Engineer: The binder covers a patch of strands, loops and a short helical stretch, running out to the tail of the target, the molybdopterin synthase sulfur carrier subunit from Ogataea.

The target is MVAVAIEYFGPAKTYTNGVAHERVELTEPATLNTLIQHVGRSYSSEFAQYIVSSCGVVVNEDYVETERIGIEFFGKNIALQSGDVVGIIPPVSSG

The starting nanobody is QVQLAETGGGLVQPGGARTLSCAASESISSLIFMGWYRQAPGKPRELVAEIDMGDRAYYGDSLKGRFTISRDNAANTVNLQMNNLAPEDTALYYCNAIRMGPRRVEQYWGQGTQVTVSS

The predicted pose of the binder on its target:
């Protein structure tokens, strides 16, 4: 098991009903992909799609680059280790 | 490096109101999210409120309706209006800010200001 934290910013919290952060345990191999699929199961498939299609994603504050053509490919090559912190950063426009 | 300074804490009676203010060392127009978290002794830190640069607000699950977050661009502060305070609101309140850096996201925290609600 790999234990990671995930942080939700801004409008992402409308999908989590106000949860701003949580700890997630993943079976190996743990990747950003398996984390986002877990999030989809925990909250909704709509949330997972929103993350993949619209949100910036960081691991330990570093921007990740990954394919955004669907949940199946998102973050498959980005391994996660215990203690990693993943941030979900929706787009924000000034207003 | 962004520095955040909280003010407005102190002792308040149940049912009372208080406004916390967070001043930033750089323009708050460059911070995509700013917010308030709180931590009571023996409890995990929890979200109170967050505001984005478009002035959209997001609140912690248990705090809706009593607290209001706002940005004051002229004063360069983010404010938390707390109404109808109760003993369970006693906590150290922290200001938080998020900046999108060129290579990474930057997260900043203030030192915290204590709010104590005593009966």
């Amino acid at each position: 098991m790999v234990a990671v934290a995930i942080e939700y910013f801004g409008p992402a919290k409308t999908y989590t009903n106000g949860v701003a952060h949580e700890r997630v345990e993943l079976t190996e191999p743990a990747t950003l992909n398996t984390l986002i699929q877990h999030v989809g199961r925990s909250y909704s498939s709509e949330f997972a799609q929103y993350i993949v299609s619209s949100c910036g994603v960081v691991v330990n504050e570093d921007y990740v680059e990954t394919e955004r053509i669907g949940i199946e490919f998102f973050g498959k090559n980005i391994a996660l280790q215990s203690g990693d912190v993943v941030g979900i950063i929706p787009p924000v426009s000034s207003g | 490096q962004v520095q955040l300074a909280e003010t407005g804490g102190g002792l308040v009676q149940p049912g009372g109101a208080r406004t916390l203010s967070c001043a930033a060392s750089e323009s708050i127009s460059s911070l995509i999210f700013m917010g308030w978290y709180r931590q009571a002794p023996g409890k995990p830190r929890e979200l109170v409120a967050e505001i984005d640069m478009g002035d959209r607000a997001y609140y912690g699950d248990s705090l809706k309706g009593r607290f209001t977050i706002s940005r004051d661009n002229a004063a360069n502060t983010v404010n938390l209006q707390m109404n109808n305070l109760a003993p369970e609101d006693t906590a150290l309140y922290y200001c938080n800010a998020i900046r999108m850096g060129p290579r990474r996201v930057e997260q900043y925290w203030g030192q915290g200001t204590q709010v104590t609600v005593s009966s």

Analyst: These structures and outcomes are computed predictions, with no binding measurements behind them. Numbering is sequential along each chain, not an antibody scheme.

Engineer: What is the verdict on the binder substitutions p.Phe33Leu and p.Asp52Asn: help, hindrance or neither?

Analyst: A large predicted hindrance, with no reliable pose. Phe33 in CDR1 rests on target Phe9, Gly10 and Val92, and Asp52 in CDR2 on target Val92. Losing the ring or the charge could be responsible.

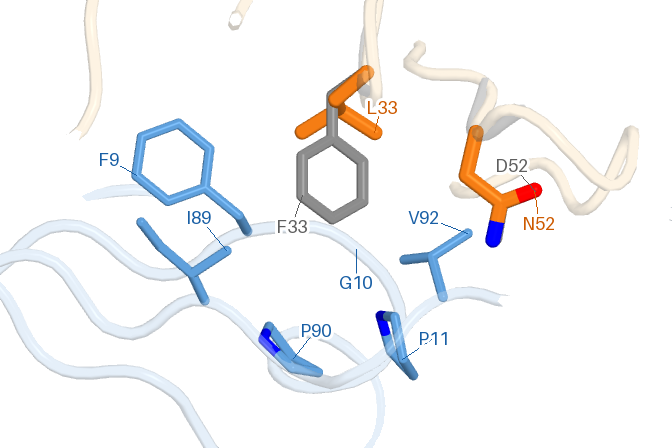
p.Phe33Leu and p.Asp52Asn overlaid on the earlier pose by target Phe9 and Val92, with old side chains gray, new ones orange and the target blue. In every panel, a dashed line is a polar contact in that particular model; some don't hold up in repeat predictions, and the text doesn't count them.

Engineer: Would dropping p.Met100Ala mean missing a better binder?

Analyst: Yes, it is predicted to bind better and becomes the working design. In CDR3, Met100 lies against target Tyr63 and Ile89, whereas alanine only grazes Tyr63. Neighboring backbone hydrogen bonds to Tyr63 also go, so the contacts don't explain the gain.

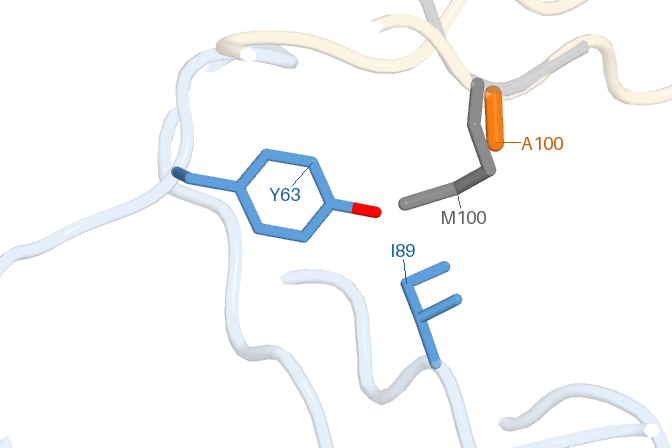
p.Met100Ala beside target Tyr63 and Ile89.

Engineer: Rate p.Phe33Tyr with p.Tyr58Trp as positive, negative or null for affinity.

Analyst: Null, the prediction says, so neither is kept. Tyr33 retains the ring's packing and hydrogen-bonds to the backbone of target Pro90. In CDR2, Trp58 still covers target Gly10, Pro11 and Lys13, but loses Thr14.

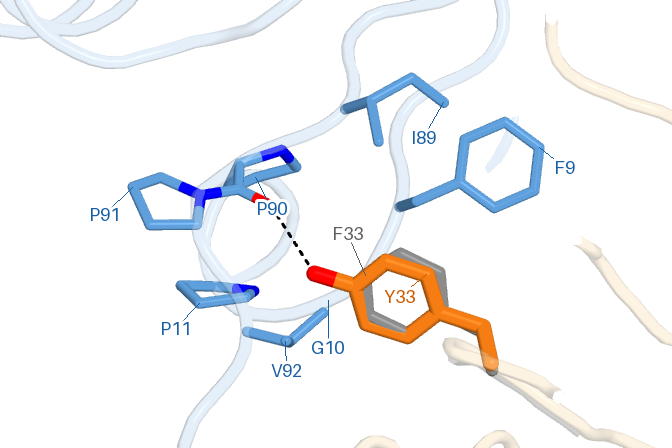
p.Phe33Tyr near target Phe9, Pro90 and Val92.

Engineer: After p.Phe33Tyr alone, does the binder attach better?

Analyst: No, less well in the model. The ring keeps its partners, but the Pro90 bond is absent, and binder Asp52 and Tyr58 lose target Val92 and Thr14, respectively. An unpaired hydroxyl may be costly in this greasy spot.

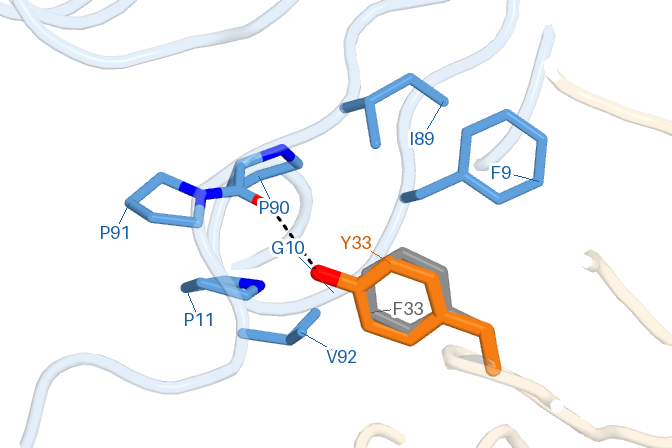
p.Phe33Tyr among target Phe9, Gly10 and Val92.

Engineer: Do p.Phe33Leu and p.Ala100Ile help or hinder?

Analyst: They hinder badly, leaving no credible predicted complex. Leucine again replaces the ring over target Phe9, while isoleucine adds branched bulk near target Tyr63. Suspicion falls on Leu33, though it is never tried alone.

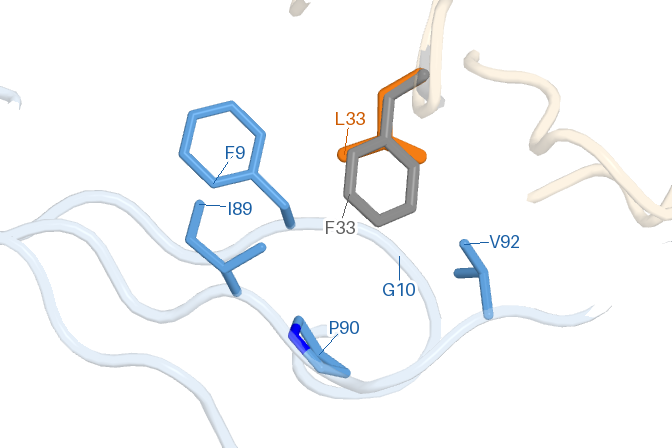
p.Phe33Leu overlaid on the earlier pose by target Phe9 and Val92.

Engineer: Is anything lost by discarding p.Gly54Ser with p.Val105Tyr?

Analyst: No, predicted binding falls sharply and the pose becomes uncertain. Gly54 in CDR2 skims the target's tail, while Val105 in CDR3 nestles against target Val58, Glu61, Tyr63 and Ile89. Tyrosine may be too large there, but serine could contribute.

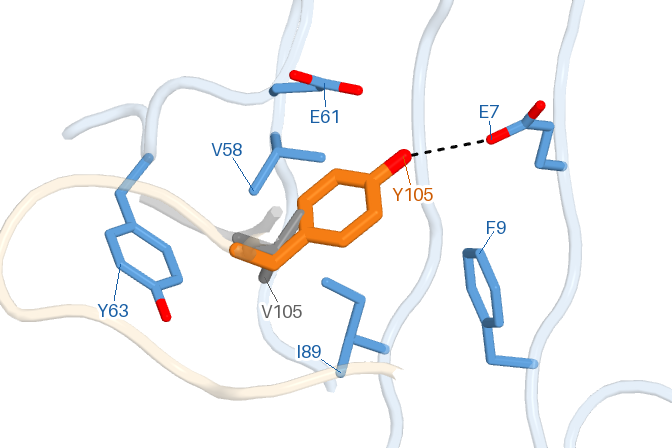
p.Val105Tyr near target Val58, Glu61, Tyr63 and Ile89.

Engineer: How does p.Tyr58Trp rate by itself?

Analyst: Null for predicted affinity, so it is set aside. The larger ring holds target Gly10, Pro11 and Lys13 but gives up Thr14, and binder Asp52 and Met53 slip off target Val92. Either ring seems to suit this surface.

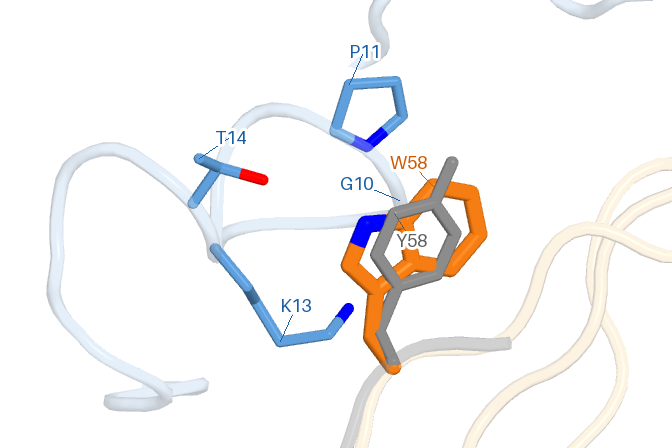
p.Tyr58Trp beside target Gly10, Pro11, Lys13 and Thr14.

Engineer: Does attachment improve after p.Ile98Leu and p.Arg103Lys, both in CDR3?

Analyst: Yes, in the prediction, and both join the working design. Leu98 keeps target Phe9 and also reaches Ile89. Lys103 preserves arginine's backbone hydrogen bond with target Tyr63. Better hydrophobic fit is plausible, but the substitutions aren't separated.

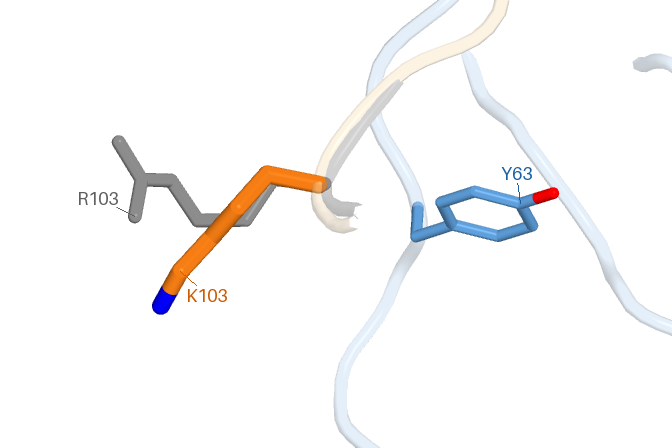
p.Arg103Lys beside target Tyr63.

Engineer: And the verdict on p.Phe33Met with p.Pro102Glu?

Analyst: A major hindrance, as computed. Methionine merely brushes target Phe9, Gly10 and Val92, where the ring sits firmly. Glu102 in CDR3, like proline, hardly meets target Tyr63.

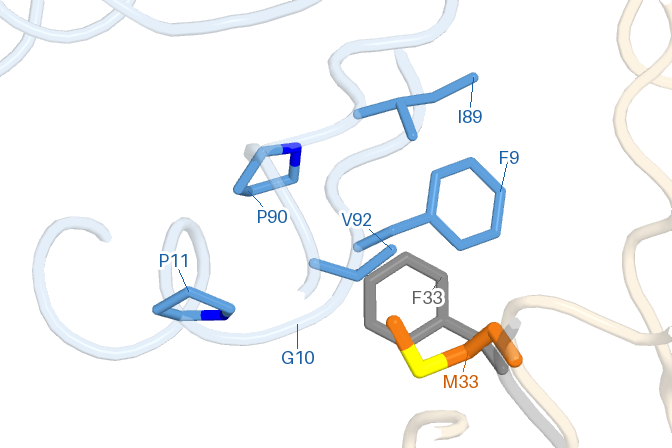
p.Phe33Met near target Phe9, Gly10 and Val92.

Engineer: Should p.Phe33Met alone stay on the panel?

Analyst: No, modelled binding drops steeply even without Glu102. Methionine only grazes target Gly10, and binder Tyr37, Leu98 and Val105 lose target Ala20, Ile89 and Glu61, respectively. A flat, rigid ring apparently steadies the wider interface as a flexible chain cannot.

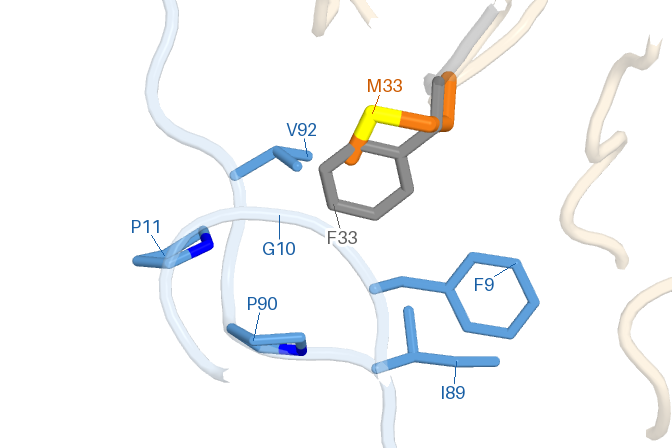
p.Phe33Met with target Phe9, Gly10 and Val92.

Engineer: Positive, negative or null for p.Tyr58Phe with p.Val105Leu?

Analyst: Strongly negative, by prediction. Phe58 loses target Lys13 and Thr14. Leu105 keeps its backbone bond to target Glu61 but stops packing against Glu61 and Tyr63. New hydrogen bonds from binder Asp52 to target Ser93 don't compensate, and either substitution could be responsible.

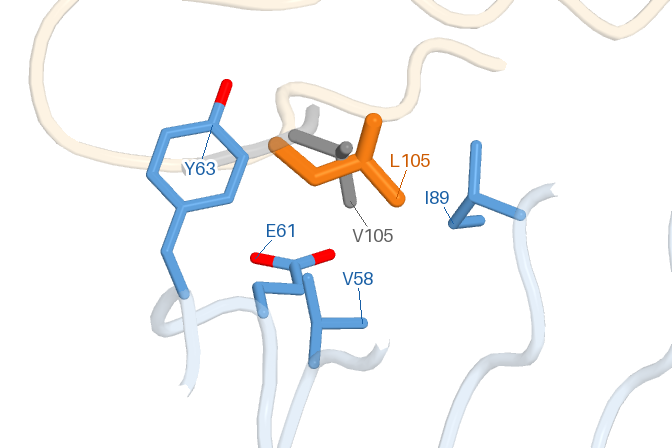
p.Val105Leu among target Val58, Glu61, Tyr63 and Ile89.

Engineer: Does the binder hold on better with p.Glu50Trp and p.Tyr58Leu?

Analyst: No, far less well in the model, which finds no dependable pose. Glu50 in CDR2 forms a salt bridge with target Lys13 and a hydrogen bond to the Gly10 backbone. Tryptophan cannot pair with that charge, and leucine removes the neighboring ring.

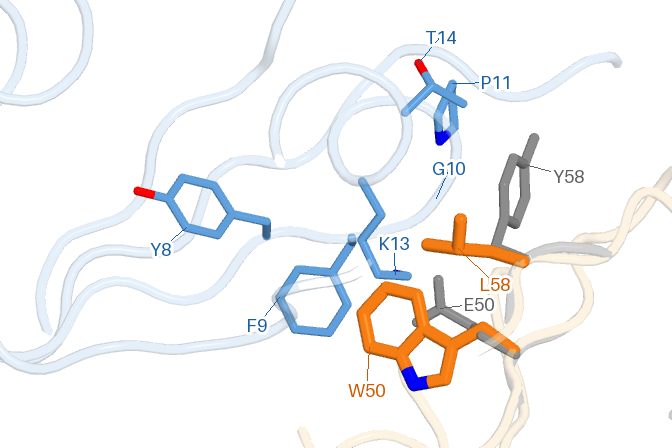
p.Glu50Trp and p.Tyr58Leu overlaid on the earlier pose by target Gly10 and Lys13.

Engineer: Are p.Ile32Phe, p.Glu50His and p.Tyr58Val a help or a hindrance?

Analyst: A severe predicted hindrance, again without a trustworthy pose. The acid and ring facing target Lys13 are both gone, which may explain it, though enlarging CDR1's Ile32 against target Val92 could also matter.

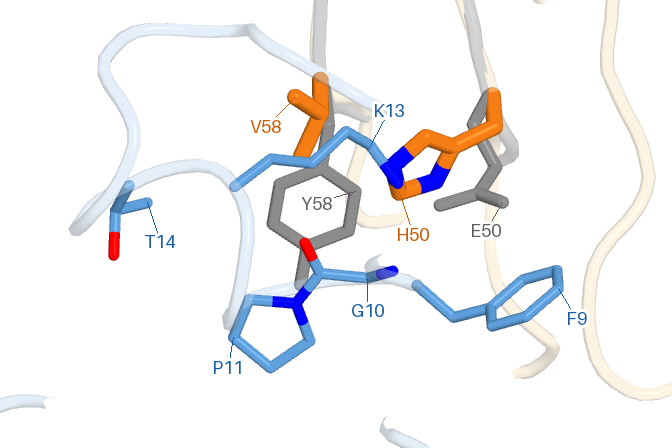
p.Glu50His and p.Tyr58Val overlaid on the earlier pose by target Pro11 and Lys13.

Engineer: Would skipping p.Arg56Ala with p.Tyr58Trp cost us a better binder?

Analyst: Yes, predicted binding improves, and both enter the working design. Arg56 in CDR2 has no stable contact by now. Alanine skims target Ser93, with which binder Asp52 gains packing and hydrogen bonds. Trp58 alone is neutral earlier, so trimming arginine may be what helps, perhaps only in combination.

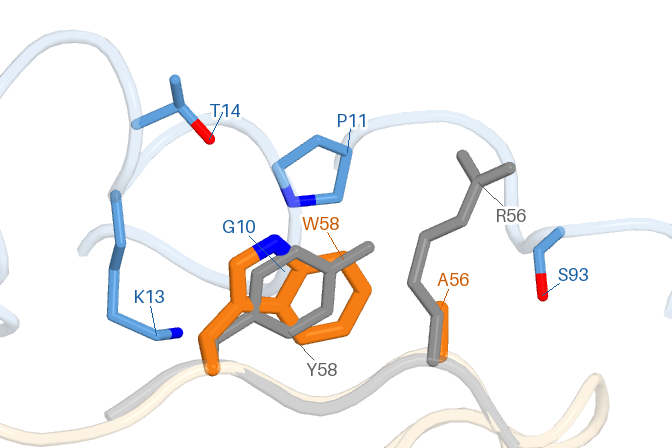
p.Arg56Ala and p.Tyr58Trp near target Pro11, Lys13 and Ser93.

Engineer: What rating goes to p.Phe33Tyr with p.Asp55Gly?

Analyst: Null, as modelled, so the working design stands. Tyr33 bonds to the backbone of target Pro90 again, perhaps offsetting the cost of its hydroxyl. CDR2 position 55 only brushes target Ser93 either way.

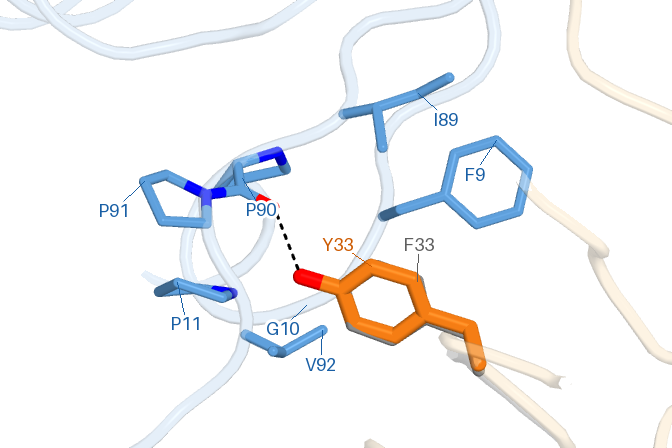
p.Phe33Tyr beside target Phe9, Pro90 and Val92.

Engineer: Is attachment tighter after p.Met53Phe and p.Gly54Ser?

Analyst: No, it is predicted to weaken. Phe53 rests on target Val92 as methionine does, but Ser54 lacks glycine's backbone bond to target Ser93, and binder Asp52 loses its hold there too. This CDR2 turn may need glycine's flexibility, though Phe53 could also disturb it.

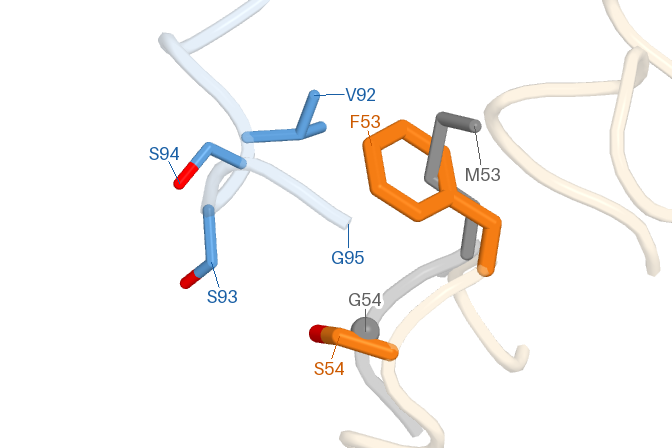
p.Met53Phe and p.Gly54Ser beside target Val92 and Ser93.

Engineer: What is the verdict on p.Leu31Phe, p.Ala57Thr and p.Gly101Leu?

Analyst: A predicted help, and all are carried forward. Positions 31 in CDR1 and 57 in CDR2 make no lasting target contact before or after, and 101 in CDR3 still only grazes target Tyr63. Binder Val105 even loses target Ile89, so the contacts leave this gain unexplained.

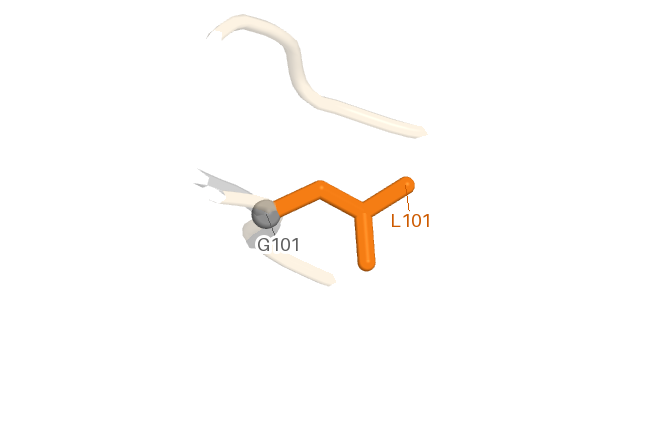
p.Gly101Leu, with no target residue close enough to draw.

Engineer: Which design comes out best overall?

Analyst: That one, predicted to bind far better than the start, with a confidently modelled interface. It carries p.Leu31Phe, p.Arg56Ala, p.Ala57Thr, p.Tyr58Trp, p.Ile98Leu, p.Met100Ala, p.Gly101Leu and p.Arg103Lys.

Its sequence is QVQLAETGGGLVQPGGARTLSCAASESISSFIFMGWYRQAPGKPRELVAEIDMGDATWYGDSLKGRFTISRDNAANTVNLQMNNLAPEDTALYYCNALRALPKRVEQYWGQGTQVTVSS

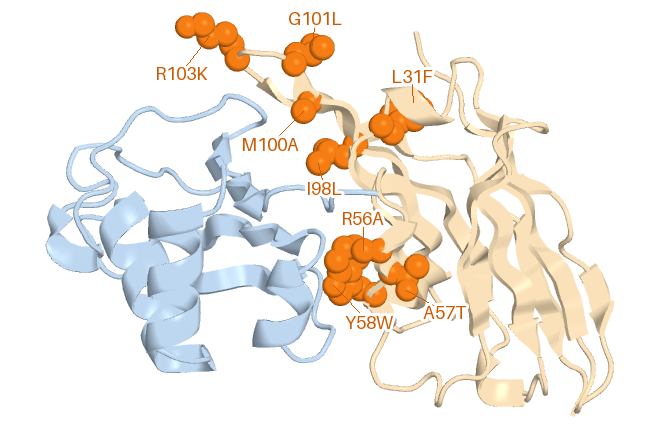
The final complex, with the target pale blue, the binder pale orange and side chains that differ from the start as orange spheres.

Engineer: So what does this target want from a binder?

Analyst: The predictions favor phenylalanine at binder position 33, over target Phe9, Gly10 and Val92. Methionine there is costly, and tyrosine at best breaks even. Around target Lys13, they favor acidic Glu50 beside tyrosine or tryptophan at 58. At target Ser93, they favor Asp52 and Gly54 for hydrogen bonding, with a small residue at 56. In CDR3, they favor leucine at 98 against target Phe9, alanine at 100, and compact Val105, with backbone bonds from 103 and 105 to target Tyr63 and Glu61.

They argue against losing the ring at 33 or 58, replacing the acid at 50, or enlarging 54 or 105. Apart from methionine at 33, those warnings rest on combined substitutions, so each position's share is uncertain.